# Designing a minibinder for a helix-turn-helix surface of tryptophans and arginines

The chemical problem at this site is that greasy and charged groups sit side by side. Tryptophan rings need nonpolar cover, while nearby arginines, an aspartate and exposed backbone need polar partners or water. The target is a helix-turn-helix domain-containing protein from Pseudomonadota, and the binder has 71 residues.

Target sequence: MFRTEPVPLSRWIWKQRLDACRRDLADPRWREQGISDIAFSWGFNTAAHFSRSFREEYGVSPREWRHGVLPGARA

Starting binder: SSPSFSEEVERVFRELIEFLKTSKDLKEVKKAFLKEQGKLVEKIGSPEDFAIFEDFRHRFLTALEKAAEAQ

The predicted pose of the binder on its target:
């Protein structure tokens, strides 16, 4: 007999924060905001850890994601 | 807890709205918003807290957009 474990609350919240960063990176309203600024505004403490987490979750770096979605976006 | 988080969110919202009303520089208001967002996010402890936070964010960004359009 197997069971799927529920996602721990802290992991769920972390995922929501990461998803929100992904959305903001593609949002023209934040075009002039740096990637680190967006990550810090969602509570991520270091740019390196954020970038690794983002790539692990979405398969592309934050910069690659922004560049592919929002032409002319700042790195 | 949600009541304490909700109270802090409303306090932060009122402070940011006041800053928006009195500032000549919307870039500084955006920076203040991002700083306060980061502090509040660290206090989210439930899906209910997250919903309160998202409502705050939506309300403030709407106000900011209206202010930007008025310039």
């Amino acid at each position: 007999m197997f069971r799927t474990e529920p996602v721990p609350l802290s992991r769920w919240i972390w995922k929501q924060r990461l998803d929100a960063c992904r959305r903001d990176l593609a949002d023209p309203r934040w075009r002039e905001q740096g990637i680190s600024d967006i990550a810090f505004s969602w509570g991520f403490n270091t740019a390196a850890h954020f970038s690794r987490s983002f790539r692990e979750e979405y398969g592309v770096s934050p910069r690659e994601w922004r560049h592919g979605v929002l032409p002319g976006a700042r790195a | 807890s949600s009541p304490s988080f909700s109270e802090e969110v409303e306090r932060v919202f009122r402070e940011l709205i006041e800053f928006l009303k009195t500032s000549k520089d919307l870039k500084e208001v955006k920076k203040a918003f991002l700083k306060e967002q980061g502090k509040l996010v660290e206090k989210i402890g439930s899906p209910e807290d997250f919903a309160i936070f998202e409502d705050f964010r939506h309300r403030f960004l709407t106000a900011l957009e209206k202010a930007a359009e008025a310039q």

All structures and binding changes here are computational predictions, with no measurement to confirm them. Mutations are always in the binder, and each mutant is built on and compared with the best design so far.

## 1. Position 44

Changing isoleucine 44 to tryptophan makes predicted binding much weaker. Ile44 lies in the loop between binder helices 2 and 3, against the target's Ile13. The mutant has no reliable docked structure, so its contacts are unknown, but a broad, rigid indole may not fit where a compact aliphatic group does.

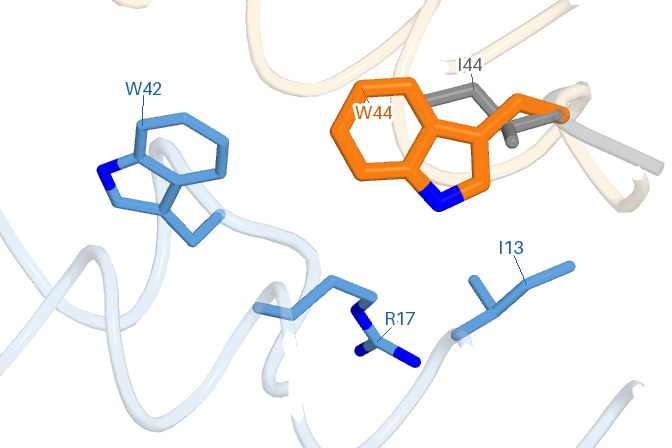
Ile44 to Trp, overlaid on the earlier pose near target Ile13, Arg17 and Trp42, with the old side chain gray, the new one orange and target residues blue. Each close-up shows one of several predicted models, with close polar atoms joined by dashes; the description keeps to bonds found in a majority of the models.

## 2. Positions 50 and 65

With phenylalanine 50 to methionine and glutamate 65 to alanine, the mutant underperforms badly in silico. Both positions are on helix 3, where Phe50 rests against the target's Trp12 and Gln16, and Glu65 forms a salt bridge with its Arg29. No trustworthy complex emerges. Losing the ring, the charge or both could be responsible.

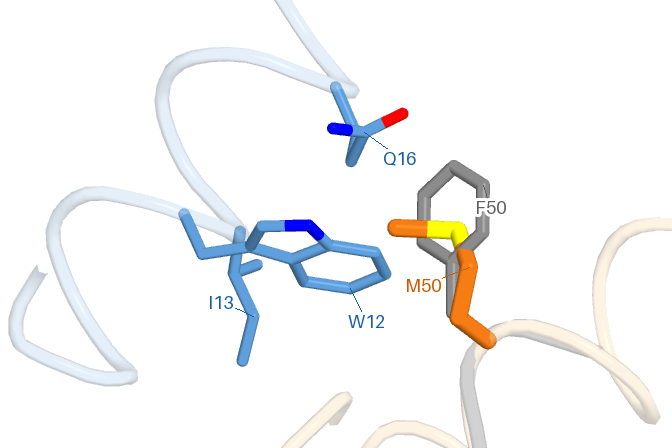
Phe50 to Met, overlaid on the earlier pose beside target Trp12, Ile13 and Gln16.

## 3. Positions 37 and 57

Mutating glutamine 37 to arginine and arginine 57 to isoleucine lowers predicted affinity. Gln37, on helix 2, hydrogen-bonds to the target's Ser41. Arg57, on helix 3, pairs with target Asp24, and both binder residues touch target Trp42. The new arrangement is uncertain, though isoleucine cannot form that salt bridge and arginine may be too long at 37.

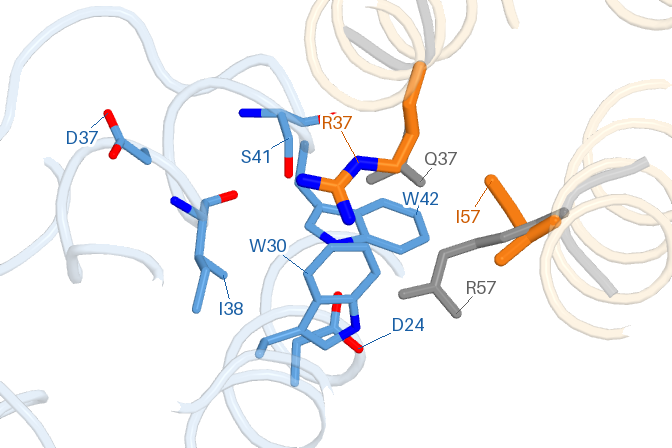
Gln37 to Arg and Arg57 to Ile, overlaid on the earlier pose near target Asp24, Ser41 and Trp42.

## 4. Positions 44 and 50

The modelled interaction gets much weaker with isoleucine 44 to phenylalanine and phenylalanine 50 to histidine. The original residues cover the target's Ile13, Trp12 and Gln16, whereas the mutant cannot be placed with confidence. Extra bulk in the loop and a smaller, more polar ring on helix 3 are both plausible causes.

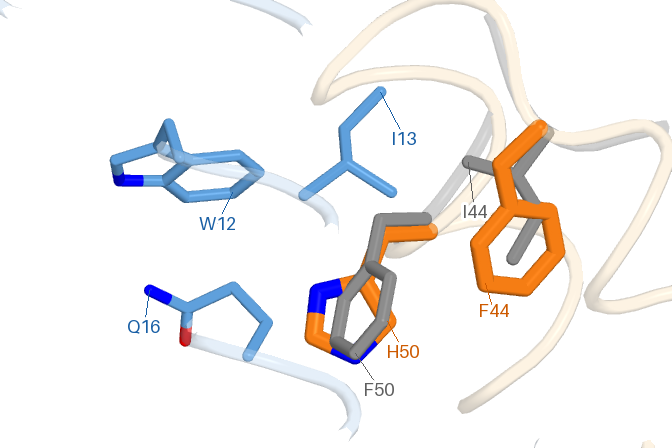
Ile44 to Phe and Phe50 to His, overlaid on the earlier pose near target Trp12, Ile13 and Gln16.

## 5. Positions 27 and 45

Lysine 27 to arginine, together with glycine 45 to threonine, gives much stronger predicted binding. Position 27, on helix 2, has no persistent contact with the target in either form. Loop position 45 only grazes target Leu9 and Ile13, before and after.

These contacts do not explain the gain. Threonine might restrict a flexible loop, but the two mutations are not tested separately. Both carry forward in the new best design so far.

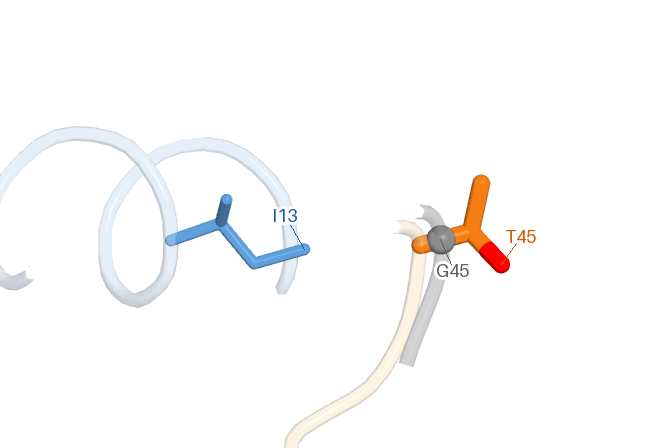
Gly45 to Thr, shown next to target Ile13.

## 6. Position 50

On its own, phenylalanine 50 to valine sharply lowers predicted affinity. In the best design so far, Phe50 lies against the target's Gln16 and Trp42. The mutant's binding mode is unresolved. Valine is still hydrophobic, which suggests that this position also needs reach or a broad, flat face.

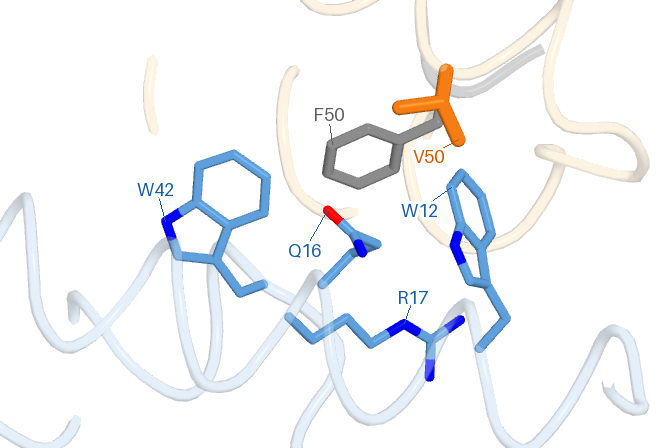
Phe50 to Val, among target Trp12, Gln16, Arg17 and Trp42.

## 7. Position 30

Predicted binding is far weaker after mutating lysine 30 to glycine. This helix 2 lysine does two jobs, lying along the target's Trp30 and hydrogen-bonding to the backbone of its Arg29. No dependable complex is obtained. Glycine has no side chain for either job, and it may also loosen the helix.

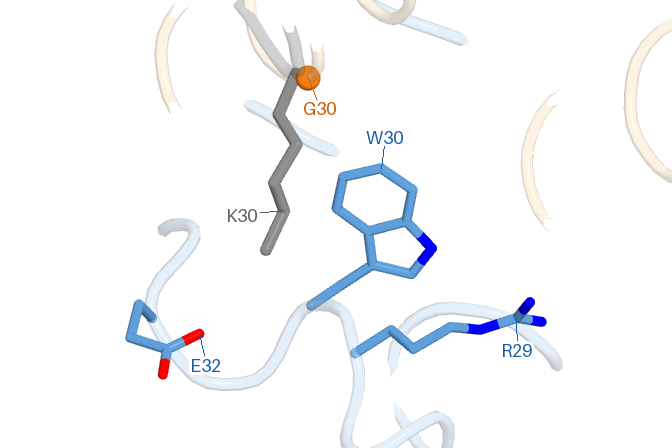
Lys30 to Gly, overlaid on the earlier pose beside target Arg29, Trp30 and Glu32.

## 8. Positions 50 and 57

Combining phenylalanine 50 to leucine with arginine 57 to tryptophan makes the modelled interaction much weaker, and its geometry is uncertain. Arg57 sits close to the like charge of target Arg23, so a neutral replacement could relieve some repulsion. It also forfeits the salt bridge to target Asp24, while leucine takes away the ring beside target Gln16 and Trp42. Either loss might dominate.

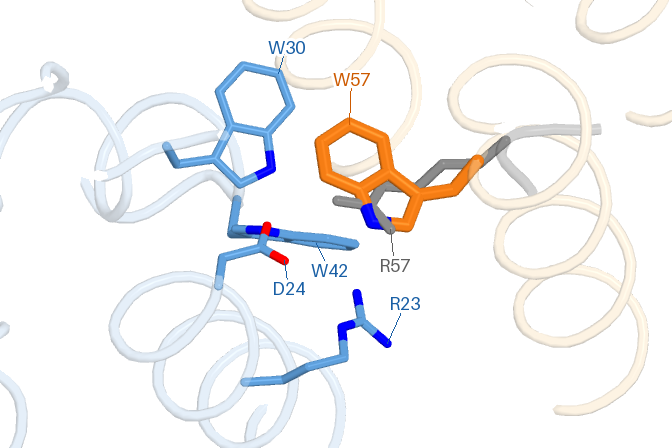
Arg57 to Trp, overlaid on the earlier pose near target Arg23, Asp24, Trp30 and Trp42.

## 9. Position 44

Tested alone, isoleucine 44 to phenylalanine underperforms by a wide margin in silico. The loop contact with target Ile13 gives way to a complex too uncertain to interpret. Tryptophan and phenylalanine have now each lost as single mutations, suggesting that this spot suits a branched aliphatic side chain better than a ring.

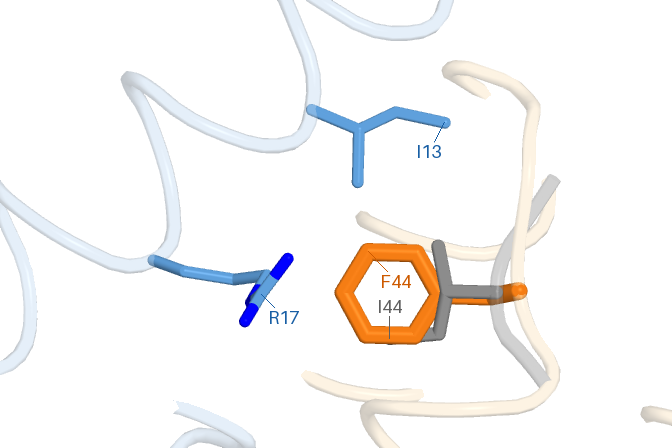
Ile44 to Phe, overlaid on the earlier pose near target Ile13 and Arg17.

## 10. Positions 37 and 54

With glutamine 37 to lysine and glutamate 54 to tryptophan, predicted affinity is much lower. Lys37 keeps the hydrogen bonds to target Ser41 and the contact with target Trp42. On helix 3, Trp54 trades a salt bridge to target Arg23 for contact with target Ala20, Arg23 and Trp42. The binder's Arg57 now lies near target Arg29 instead of Arg23.

Both mutations make the binder more positive opposite an arginine-rich surface, which may cost more than the added packing returns.

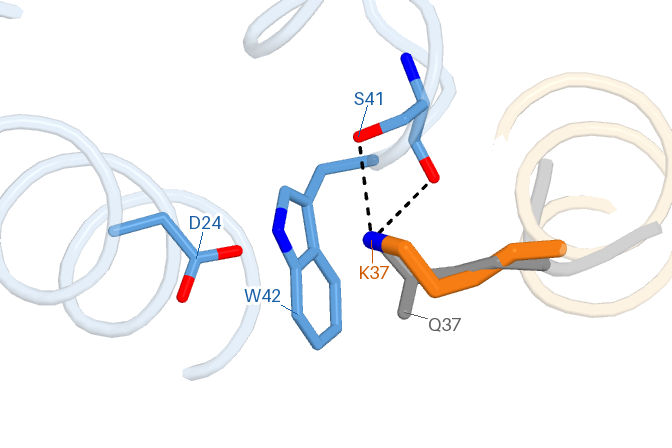
Gln37 to Lys, beside target Asp24, Ser41 and Trp42.

## 11. Positions 53 and 62

Phenylalanine 53 to leucine plus threonine 62 to aspartate greatly weakens predicted binding. Both lie on helix 3, with Phe53 touching target Trp42 and Thr62 making no lasting target contact. The mutant has no convincing placement. Loss of ring-to-ring contact is one candidate, but aspartate is also a poor helix former.

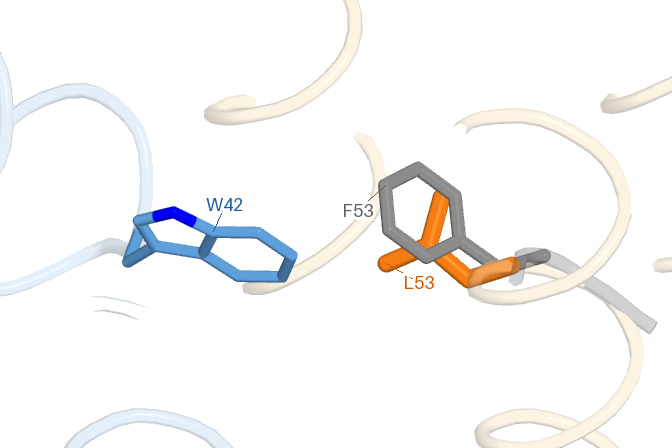
Phe53 to Leu, overlaid on the earlier pose next to target Trp42.

## 12. Positions 37 and 41

The mutant carrying glutamine 37 to glutamate and valine 41 to leucine underperforms heavily in silico, with no reliable bound structure. Unlike glutamine, a charged glutamate cannot donate a side-chain hydrogen bond to the backbone of target Ser41. Val41, on helix 2, nestles against target Arg17 and Trp42, where leucine may be too large. Their separate effects are unknown.

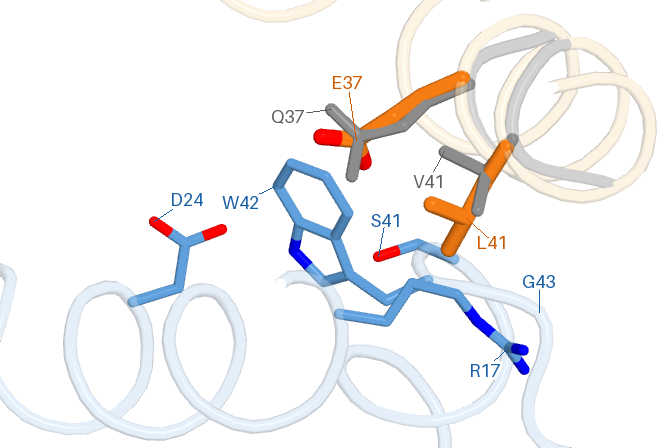
Gln37 to Glu and Val41 to Leu, overlaid on the earlier pose near target Arg17, Ser41 and Trp42.

## 13. Positions 34 and 65

Changing leucine 34 to alanine and glutamate 65 to leucine leaves predicted affinity far lower. Leu34, on helix 2, fills the space by the target's Trp30, Gln33 and Ser41, while Glu65 pairs with its Arg29. The mutant's contacts cannot be established, but alanine would probably leave a gap, and leucine offers no countercharge.

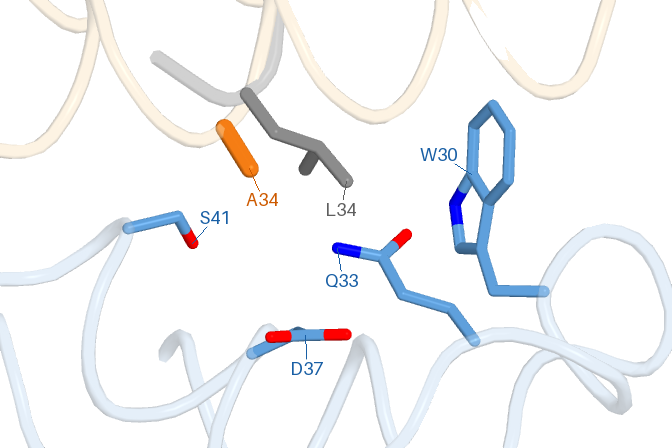
Leu34 to Ala, beside target Trp30, Gln33 and Ser41.

## 14. Positions 34 and 57

For leucine 34 to phenylalanine with arginine 57 to glutamine, the modelled interaction gets much weaker. The binder also docks differently. Phe34 leaves the target's Trp30 region for its Ile13, Gln16, Arg17 and Trp42, with a backbone hydrogen bond to Arg17. Gln57 lands by target Leu9 and Ile13, away from Asp24. The shift suggests that the original fit is disrupted and the new contacts do not compensate.

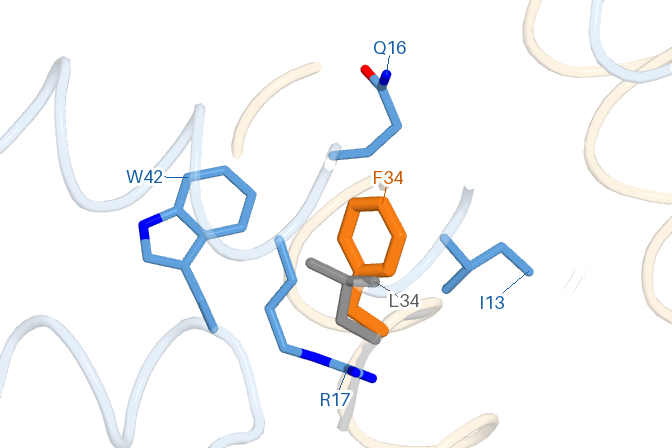
Leu34 to Phe, with the old binder overlaid on the new pose near target Ile13, Gln16, Arg17 and Trp42.

## 15. Position 41

Valine 41 to phenylalanine makes predicted binding much weaker. The ring keeps valine's contacts with target Arg17 and Trp42 and also reaches target Ile13. Meanwhile, target Trp12 gains contact with the binder's Phe50 and loses it with Pro47. That reshuffle hints at crowding, consistent with the leucine-containing mutant, though the contacts alone do not account for so large a drop.

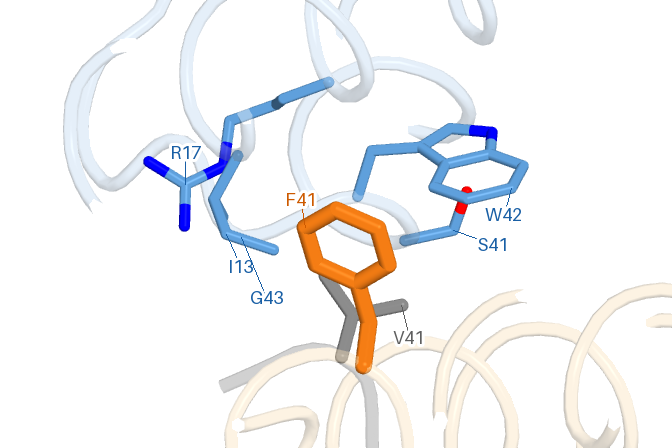
Val41 to Phe, among target Ile13, Arg17, Ser41 and Trp42.

## 16. Position 38

Mutating glycine 38 to arginine makes predicted binding stronger. This helix 2 glycine offers only a backbone-to-backbone hydrogen bond with target Ser41. Arginine keeps it, lies along target Phe40, Ser41 and Gly43, and hydrogen-bonds to target Asn45 and the backbone of Phe40 and Phe44. The binder's Phe50 regains target Trp12, while Gln37 loses its bond to the Ser41 backbone.

A long side chain tipped with hydrogen-bond donors seems well matched to the exposed carbonyls where this target helix ends. Arg38 joins the best design so far.

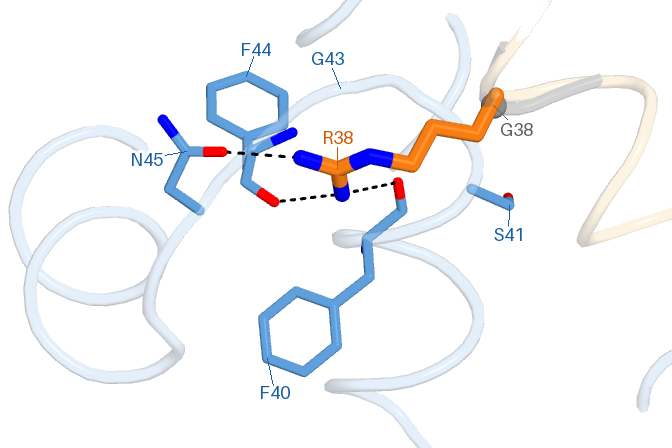
Gly38 to Arg, alongside target Phe40, Ser41, Gly43, Phe44 and Asn45.

## 17. Positions 50 and 65

With phenylalanine 50 to tryptophan and glutamate 65 to aspartate, the mutant outperforms the best design so far in silico. Trp50 retains the target's Trp12, Gln16 and Trp42 and adds its Arg17. The shorter Asp65 keeps the salt bridge to target Arg29 but no longer packs against it, while the binder's Leu64 now does.

A larger aromatic face and a preserved charge fit the earlier results at these positions, although neither mutation can take sole credit. Both are kept.

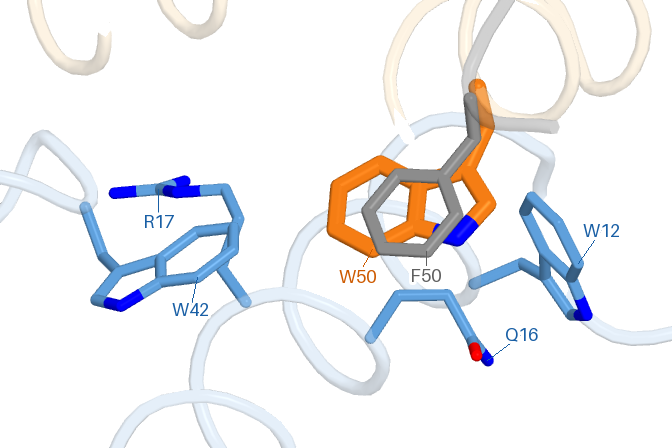
Phe50 to Trp, among target Trp12, Gln16, Arg17 and Trp42.

## What this target wants

Mutant 17 is the best design overall, combining Arg27, Arg38, Thr45, Trp50 and Asp65. Its interface is modelled with confidence, and its predicted binding is much stronger than that of the starting binder.

Final binder: SSPSFSEEVERVFRELIEFLKTSKDLREVKKAFLKEQRKLVEKITSPEDWAIFEDFRHRFLTALDKAAEAQ

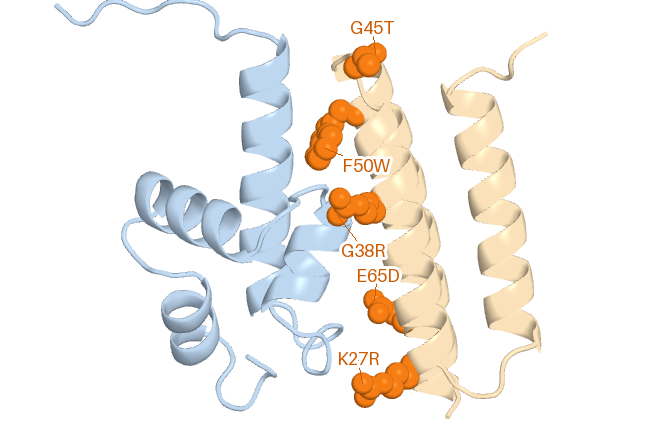
The whole final complex, with the target pale blue, the binder pale orange and side chains that differ from the start as orange spheres.

The predictions favor a closely fitted nonpolar center. The binder's Val41, Trp50 and Phe53 surround target Trp42, while Ile44 and Pro47 cover target Ile13, Leu9 and Trp12. Position 50 does best with a large aromatic side chain, and positions 41 and 44 with compact branched ones. Binder Lys30, Phe33, Leu34 and Leu61 form a second patch around target Trp30.

Around these patches, the predictions favor hydrogen-bond donors: Lys30 for the backbone of target Arg29, Gln37 for target Ser41, and Arg38 for the stretch from target Phe40 to Asn45. They also favor matched charges, with binder Glu54, Arg57 and Asp65 facing target Arg23, Asp24 and Arg29, respectively. Arg27 and Thr45 are worth keeping as a pair, although their benefit is unexplained.

The clearest things to avoid, by these predictions, are rings at binder positions 41 and 44, a small side chain at 50 and glycine at 30. Charging position 37, resizing Leu34, shrinking Phe53 and removing salt bridges also look unfavorable, but that evidence comes only from paired mutations.